# Shaping an antibody interface against a DUF1330 protein

The target was a DUF1330 domain-containing protein from Chloroflexota, and the sequence used may represent just one domain of it. The site spanned a helix, neighbouring strand residues and two loops.

Target sequence: MAARARTRVEYCTELVQVVWRGVPLVKGYMMIDTEVFDQEVFAEFAPKIVDAVQAHGGRFLMRGGTAEVIEGDWTPNRVVVMEFDSFERAQAFVRSTEYTSLNDLRSRCMRSSVVVVEGYDGPGS

Starting antibody Fv: VH: QVELVQSGAEVKKPGESLKISCKGSGYTFSFFGIGWVRQAPGKGLEWMGEIDLRDSNIEYSPSFQGQVTISADKSISTAYLQWSSLKASDTAMYYCARLFYDTRTPAYWGQGTLVTVSS VL: DIALTQPASVSGSPGQSITISCTGTSSGFGNGRSLSWYQQHPGKAPKLMIYEASKRASGVSNRFSGSKSGNTASLTISGLQAEDEADYYCSSYVVSLNIQVFGGGTKLTVL

Backbone model:
Amino acid sequence: MAARARTRVEYCTELVQVVWRGVPLVKGYMMIDTEVFDQEVFAEFAPKIVDAVQAHGGRFLMRGGTAEVIEGDWTPNRVVVMEFDSFERAQAFVRSTEYTSLNDLRSRCMRSSVVVVEGYDGPGS
Amino acid sequence: QVELVQSGAEVKKPGESLKISCKGSGYTFSFFGIGWVRQAPGKGLEWMGEIDLRDSNIEYSPSFQGQVTISADKSISTAYLQWSSLKASDTAMYYCARLFYDTRTPAYWGQGTLVTVSS
Amino acid sequence: DIALTQPASVSGSPGQSITISCTGTSSGFGNGRSLSWYQQHPGKAPKLMIYEASKRASGVSNRFSGSKSGNTASLTISGLQAEDEADYYCSSYVVSLNIQVFGGGTKLTVL
């Protein structure tokens, strides 16, 4: 009897914790520095990557805007940042058929450095 | 193999209308922008404006806003530059250029259309 | 608001190297992704020579090179040849105004 009663109280506490744990995850980011060497093939690729990102709930935050080097040896070319609902969603995207099916097109028009990065939801949020 | 072929030379009088053309081939016309550049005799290159064939958006240089009309017909892969009333100061060579997809660099140029406006 | 300033003329002898400058009048070219150079022979259309500040267009001789430092772009022609005699224009895209801007042009004379 005592074990069941404590289990019921622990169930209620655990259910509350499970419900609150499911909300919300920090964002995930796919960050890319790209050199485009074939504008003709890139024109075929660009709308397809937009469709793929949207199908996975992502959105573009940066897409080839002006960049200025302030310090260091990194010389960025075309900087792209995409945001996803979580780090796991960003990881799933880069491994998805929608993304990987574009690998041949990408290799024919660009060279890229790609990283998936976990977001930050620290102090001040 | 990207090629832009412009319409032939024109001799006009002040007040007349004119529409010159730029036909693109060797690429998918609706994927790229077409820009227009003026070069008066003995002078430098002046950007007039562009049409982005992806969404048909048109942007004019401030100096040319309201002075010309840029348009295109995607069904025949052709861009146009048009005046409703020519002036003698419109005498120039006019080039079309196909832009790079993302940087909008004018990369492929037509042969030019000489427009002469004199009384 | 950007204006591109080039020298009106430059000259050199066959085999020499020359440099043509292009200076913006406001804050810089960024990383130069829209910065380009054109060659124009008399009576001919402009030809793209350099794009993205330093990349040679297809079919352009490696005697042509481009660079950028701060608000100044440079086109360098090494091993100068008679056929290099032409007008040269720099260009950049001004995102805030959605327009291309050309420099005033530089006449290169080969002596």

Numbering runs sequentially along each chain. All structures were computed, and each outcome was a prediction drawn from a score of the modelled interface, not a measurement.

In the starting model, the heavy chain met the target helix around Q39, E40, F42 and A43. The light chain lay against the target loops around G64, A67 and N77, and light-chain K55 formed a salt bridge with target E35. Each variant was made from the best design so far, and its mutations were carried forward only if it ranked better.

## The light-chain CDR1 and heavy-chain CDR3 loops

The first mutation was light-chain R33→N. The arginine had hydrogen-bonded to the backbone of target G64 and rested against N77 and R78, despite sharing the latter's positive charge. The variant ranked far worse than the start. It could not be placed reliably on the target, although a plausible explanation is that asparagine was too short to reach the same partners.

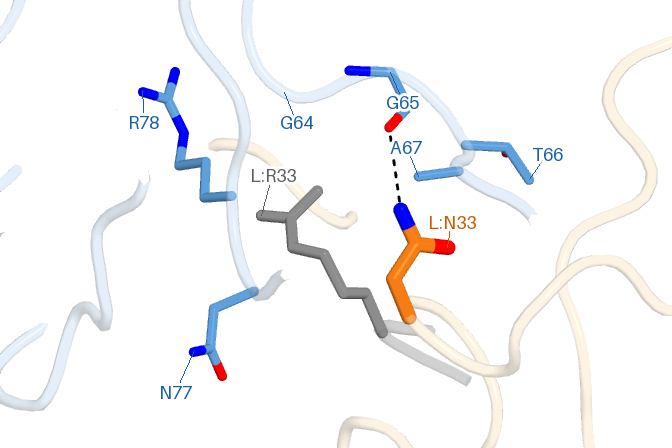
Light-chain R33→N beside target G64, N77 and R78, with the old side chain gray, the new one orange and target residues blue. The close-ups each come from a single predicted structure, whose polar contacts are dashed; the text counts only contacts that most of the models share.

Next, light-chain R33→K was paired with heavy-chain Y101→F. The tyrosine had lain against target F42, A43 and A46, with its backbone bonded to Q39. This pair was predicted to be severely damaging. Both swaps were chemically conservative, yet no dependable binding geometry emerged, and this variant could not separate their effects.

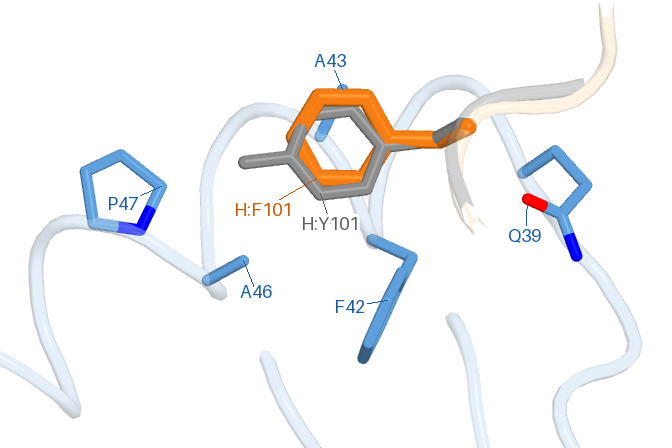
Heavy-chain Y101→F near target Q39, F42, A43 and A46, with the variant overlaid on the earlier pose.

Light-chain G30→I put a branched side chain where glycine had only brushed target T66 and A67. The ranking hardly moved, so the glycine stayed. Isoleucine found no lasting contact. Its neighbour, light-chain N31, exchanged hydrogen bonds to target A67, P76 and N77 for one to T66, while heavy-chain R54 gained a bond to the target A43 backbone. Gains and losses may have cancelled.

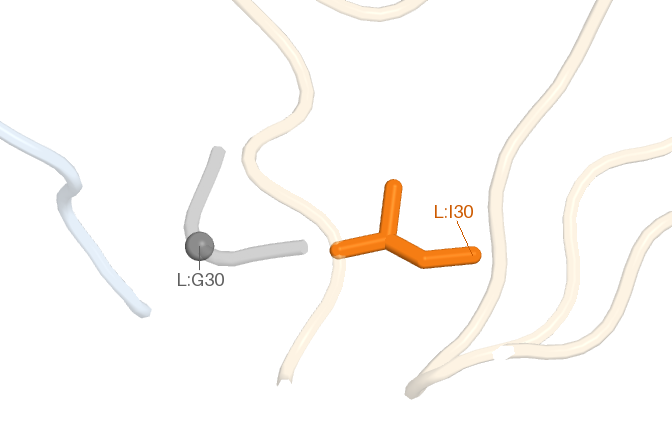
Light-chain G30→I, with the old binder overlaid on the new pose and no target residue near enough to draw.

Heavy-chain D102→E came with light-chain R33→Q. The aspartate had hydrogen-bonded to target Q39, touched F42 and formed a salt bridge with R78, a residue the light-chain arginine also contacted. By the score, the variant was far inferior. Its placement was too uncertain to read contacts from, and the longer acid, the missing arginine or both could have been responsible.

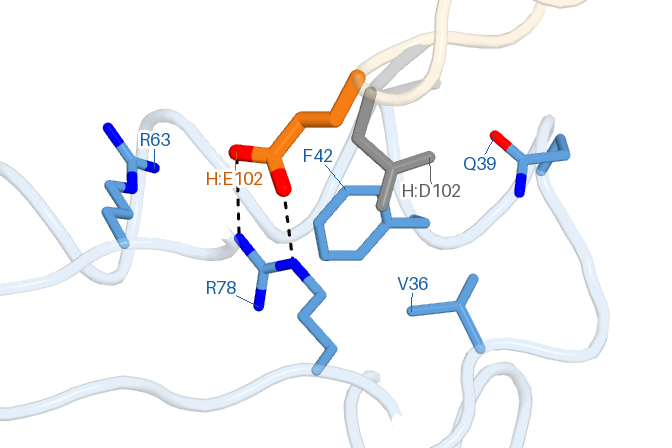
Heavy-chain D102→E among target V36, Q39, F42 and R78.

Heavy-chain R98→G and Y101→P changed the arginine that paired with target E40 and the tyrosine that lay along the helix. The modelled interaction became much weaker, leaving no trustworthy complex. Either mutation could have contributed: glycine cannot make a salt bridge, and proline restricts a loop's shape while removing a backbone hydrogen-bond donor.

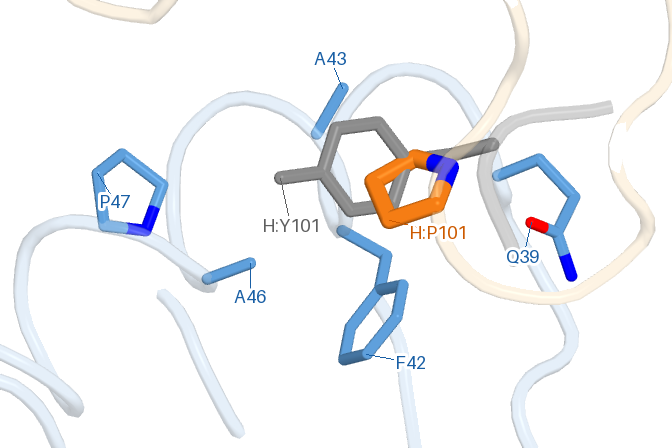
Heavy-chain Y101→P beside target Q39, F42, A43 and A46.

Another variant combined heavy-chain D102→T, at the acid facing target R78, with light-chain E52→S, whose glutamate had grazed target V36 and N77. The pair was predicted to be tolerated, but brought no clear gain and was not kept. Threonine preserved the hydrogen bonds to target Q39 and nestled against V36, F42 and R78, suggesting that the salt bridge was dispensable. The serine made no consistent contact.

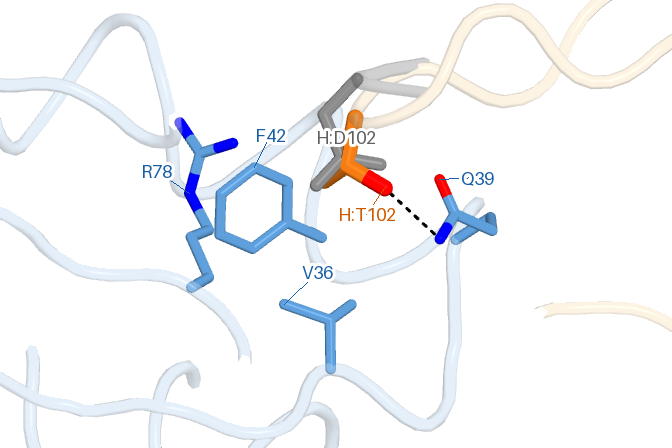
Heavy-chain D102→T with target V36, Q39, F42 and R78.

## Along the target helix

Heavy-chain F31→R replaced a CDR1 phenylalanine that had leaned on target A43. This variant ranked better and became the best design so far. The arginine touched both A43 and E44. Elsewhere, heavy-chain F32 reached target Q39, and light-chain E52 gained a hydrogen bond to target N77. A long, positive side chain probably suited this acidic stretch of helix, although it formed no salt bridge in the model.

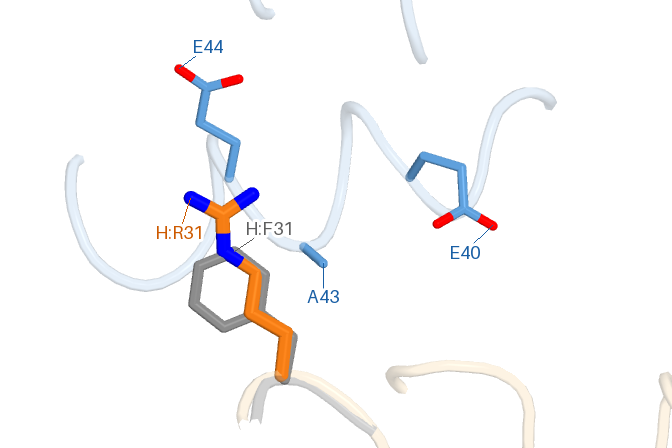
Heavy-chain F31→R facing target E40, A43 and E44.

On that background, heavy-chain Y101→F was tried alone, removing the hydroxyl from the ring beside target F42, A43 and A46. The result was far inferior by the score. Phenylalanine nevertheless kept those partners and the backbone bond to Q39, and hydrogen bonds even appeared elsewhere. The contacts did not explain the drop.

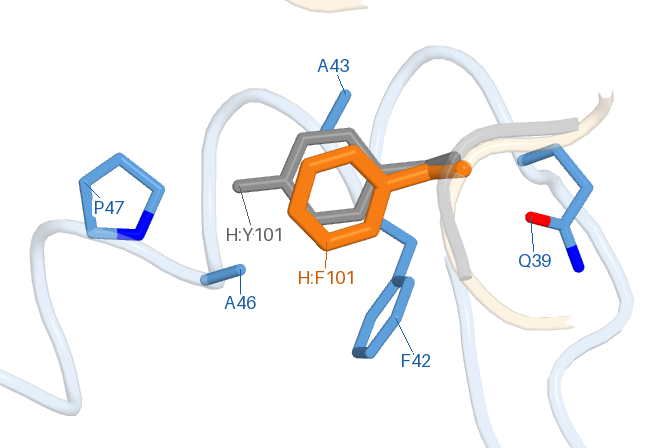
Heavy-chain Y101→F against target Q39, F42, A43 and A46.

## Across the helix and the target loops

The reversal heavy-chain R31→F, at the contact with target A43 and E44, was combined with light-chain N31→G. The asparagine had hydrogen-bonded to the target backbone at A67, P76 and N77. The variant ranked far worse than the best design so far, and no reliable arrangement was found. It undid the earlier gain, and glycine probably also gave up a link between the two target loops, though its share was not isolated.

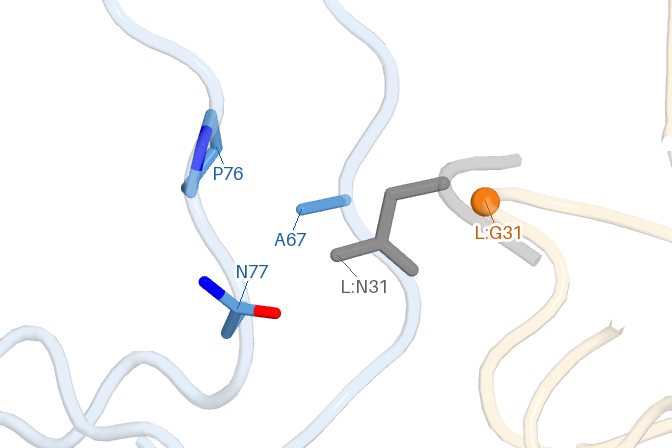
Light-chain N31→G near target A67, P76 and N77.

Light-chain G30→A and R33→S altered the glycine skimming target T66 and A67 and the arginine spanning G64, N77 and R78. The modelled interaction weakened. Both new residues made only glancing contact. Light-chain N31 lost its bonds to target P76 and N77, and light-chain E52 its bond to N77, although light-chain K55 gained one there. Shortening the arginine may have loosened the surrounding network.

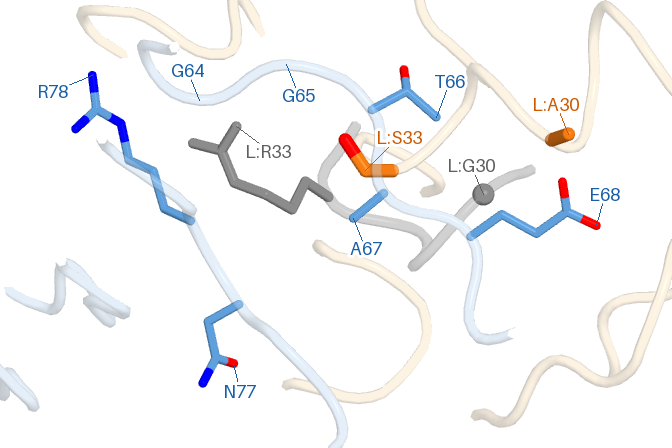
Light-chain R33→S and G30→A beside target G64 through E68, N77 and R78.

Heavy-chain R31→Y and F100→Y introduced tyrosines where arginine had met target A43 and E44 and phenylalanine had met Q39. Together they were predicted to be damaging. Heavy-chain Y100 still rested on Q39, but Y31 merely brushed A43, and the extra contacts that had arrived with the arginine disappeared. That pointed towards position 31 without clearing position 100.

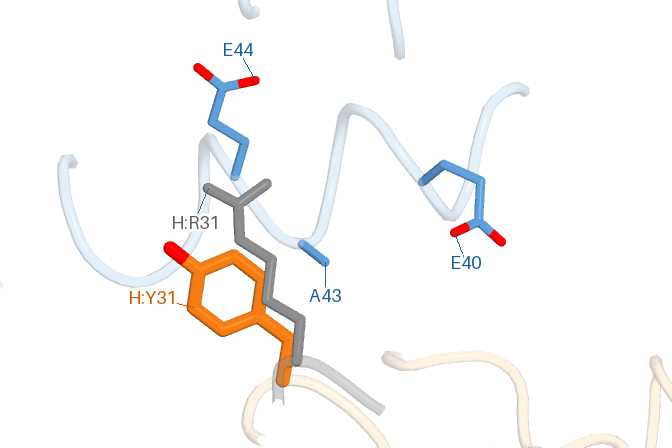
Heavy-chain R31→Y alongside target E40, A43 and E44.

Heavy-chain Y108→H changed a residue in marginal contact with target E40. The variant was about level by the score and was set aside. Histidine did not steadily engage the target, consistent with a peripheral position that contributed little.

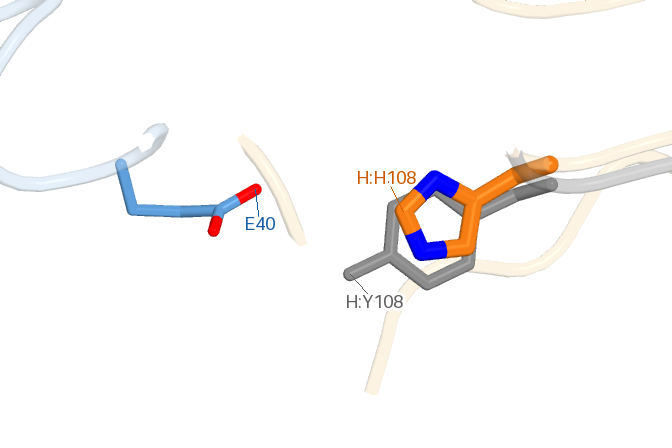
Heavy-chain Y108→H near target E40.

Light-chain R33→N then returned, now alongside heavy-chain R31, again replacing the arginine that reached target G64, N77 and R78. The modelled interaction grew far weaker. This time the contacts could be read: asparagine only grazed target T66, and light-chain N31 and E52 lost their hydrogen bonds to the target's P76–N77 loop. The resemblance to the serine variant suggested that arginine also held its neighbours in position.

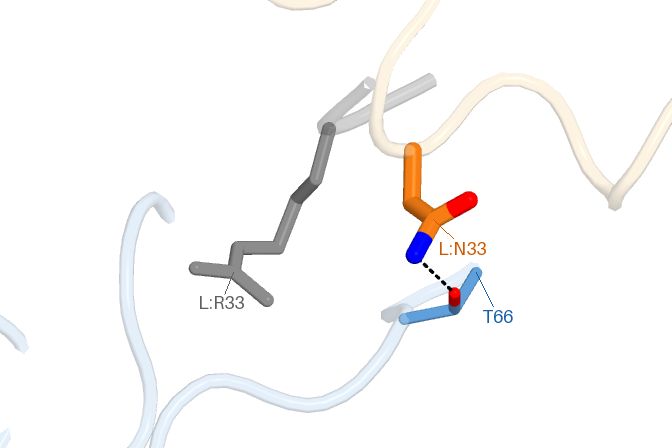
Light-chain R33→N near target T66, with the old binder overlaid on the new pose.

## Heavy-chain CDR3 and the adjoining light chain

Heavy-chain R104→N and light-chain S34→F changed residues that had made no sustained contact with the target. The pair was predicted to be advantageous, and both were carried forward. The phenylalanine settled against target G65, while the asparagine stayed out of contact. Light-chain R33 gained packing against target G64, and heavy-chain D102 gained a hydrogen bond to Q39 while losing its salt bridge with R78. Glycine leaves the backbone exposed, which may have offered the ring a flat surface, but neither mutation was tested alone.

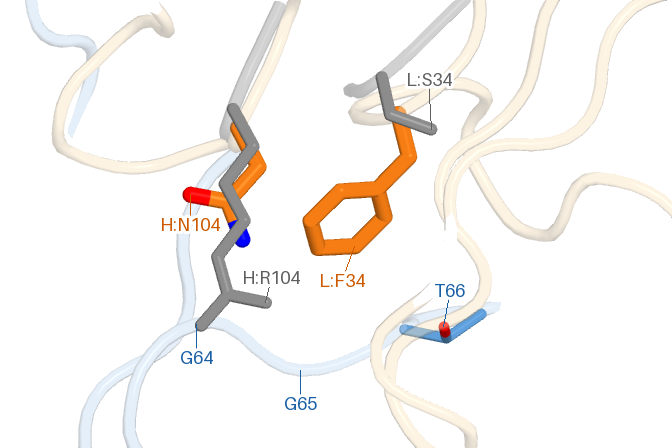
Light-chain S34→F and heavy-chain R104→N, with target G64, G65 and T66.

Heavy-chain D102→I replaced an aspartate that by then touched target V36 and F42 and hydrogen-bonded to Q39. It ranked worse than the best design so far. Isoleucine contacted the same residues but could bond to Q39 only through its backbone. Although heavy-chain T103 picked up bonds to Q39, heavy-chain R31 lost target A43 and E44, and F32 lost Q39. Since threonine had been tolerated in an earlier pair, a small polar side chain seemed the better fit.

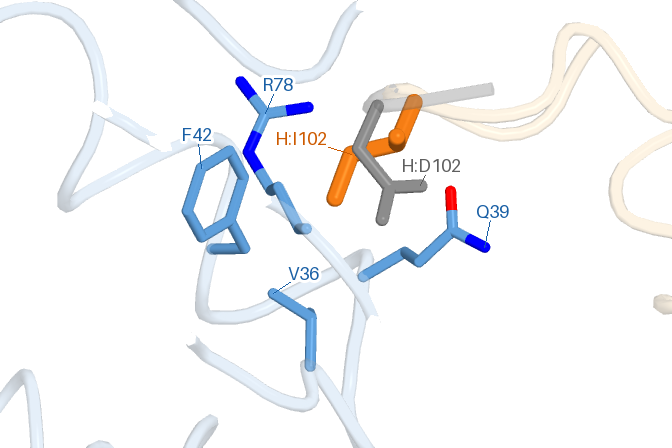
Heavy-chain D102→I among target V36, Q39, F42 and R78.

Heavy-chain Y101→L exchanged the ring lying against target F42, A43 and A46 for a smaller, aliphatic side chain. The variant was superior by the score and was kept. Leucine retained the backbone bond to Q39 and the packing against F42 and A43, but no longer reached A46, and heavy-chain D102 lost contact with F42. Leucine may have fitted the helix more comfortably, but the contacts left open why it succeeded where phenylalanine, on an earlier background, had fared so badly.

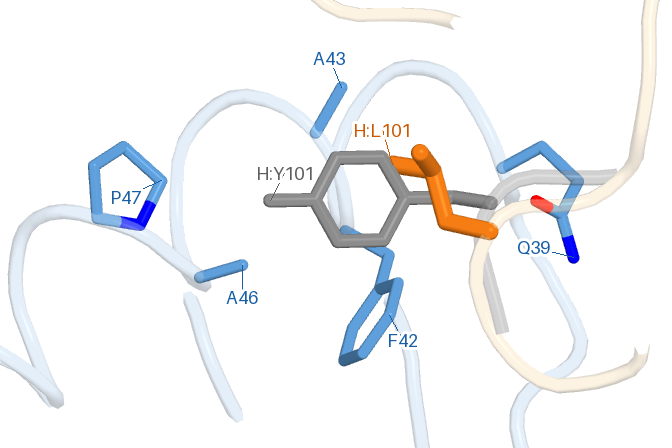
Heavy-chain Y101→L beside target Q39, F42, A43 and A46.

## The whole interface

The best design overall carried heavy-chain F31→R, Y101→L and R104→N, plus light-chain S34→F. It ranked far better than the start, and its interface was predicted with confidence.

Final design: VH: QVELVQSGAEVKKPGESLKISCKGSGYTFSRFGIGWVRQAPGKGLEWMGEIDLRDSNIEYSPSFQGQVTISADKSISTAYLQWSSLKASDTAMYYCARLFLDTNTPAYWGQGTLVTVSS VL: DIALTQPASVSGSPGQSITISCTGTSSGFGNGRFLSWYQQHPGKAPKLMIYEASKRASGVSNRFSGSKSGNTASLTISGLQAEDEADYYCSSYVVSLNIQVFGGGTKLTVL

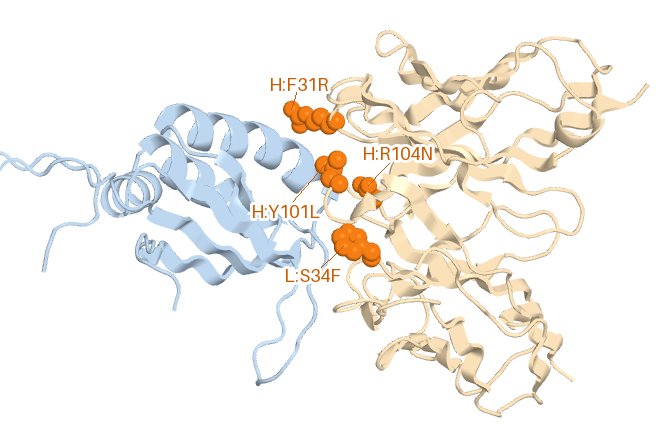
The final complex, with the target pale blue, the binder pale orange and side chains that differ from the start shown as orange spheres.

At the target helix, the predictions favored a long, positive arginine at heavy-chain 31 beside A43 and E44, and a hydrophobic leucine at heavy-chain 101 against F42 and A43. Heavy-chain 102 did best with a small polar residue able to hydrogen-bond to target Q39, while a salt bridge to R78 appeared optional. Heavy-chain F32 and F100 supplied aromatic packing, and heavy-chain R98 and light-chain K55 paired with target E40 and E35, though none of these was varied alone.

At the target loops, the predictions favored gripping the backbone through hydrogen bonds from light-chain N31 and R33. An aromatic residue at light-chain 34 over target G65 and T66 was also favored, at least together with heavy-chain N104.

They argued against phenylalanine at heavy-chain 101, isoleucine at heavy-chain 102 and aromatic rings at heavy-chain 31, and, less certainly, against glycine or proline at established contacts. Most consistently, they favored keeping light-chain R33: every variant that replaced it ranked worse, even though it sat beside a like charge.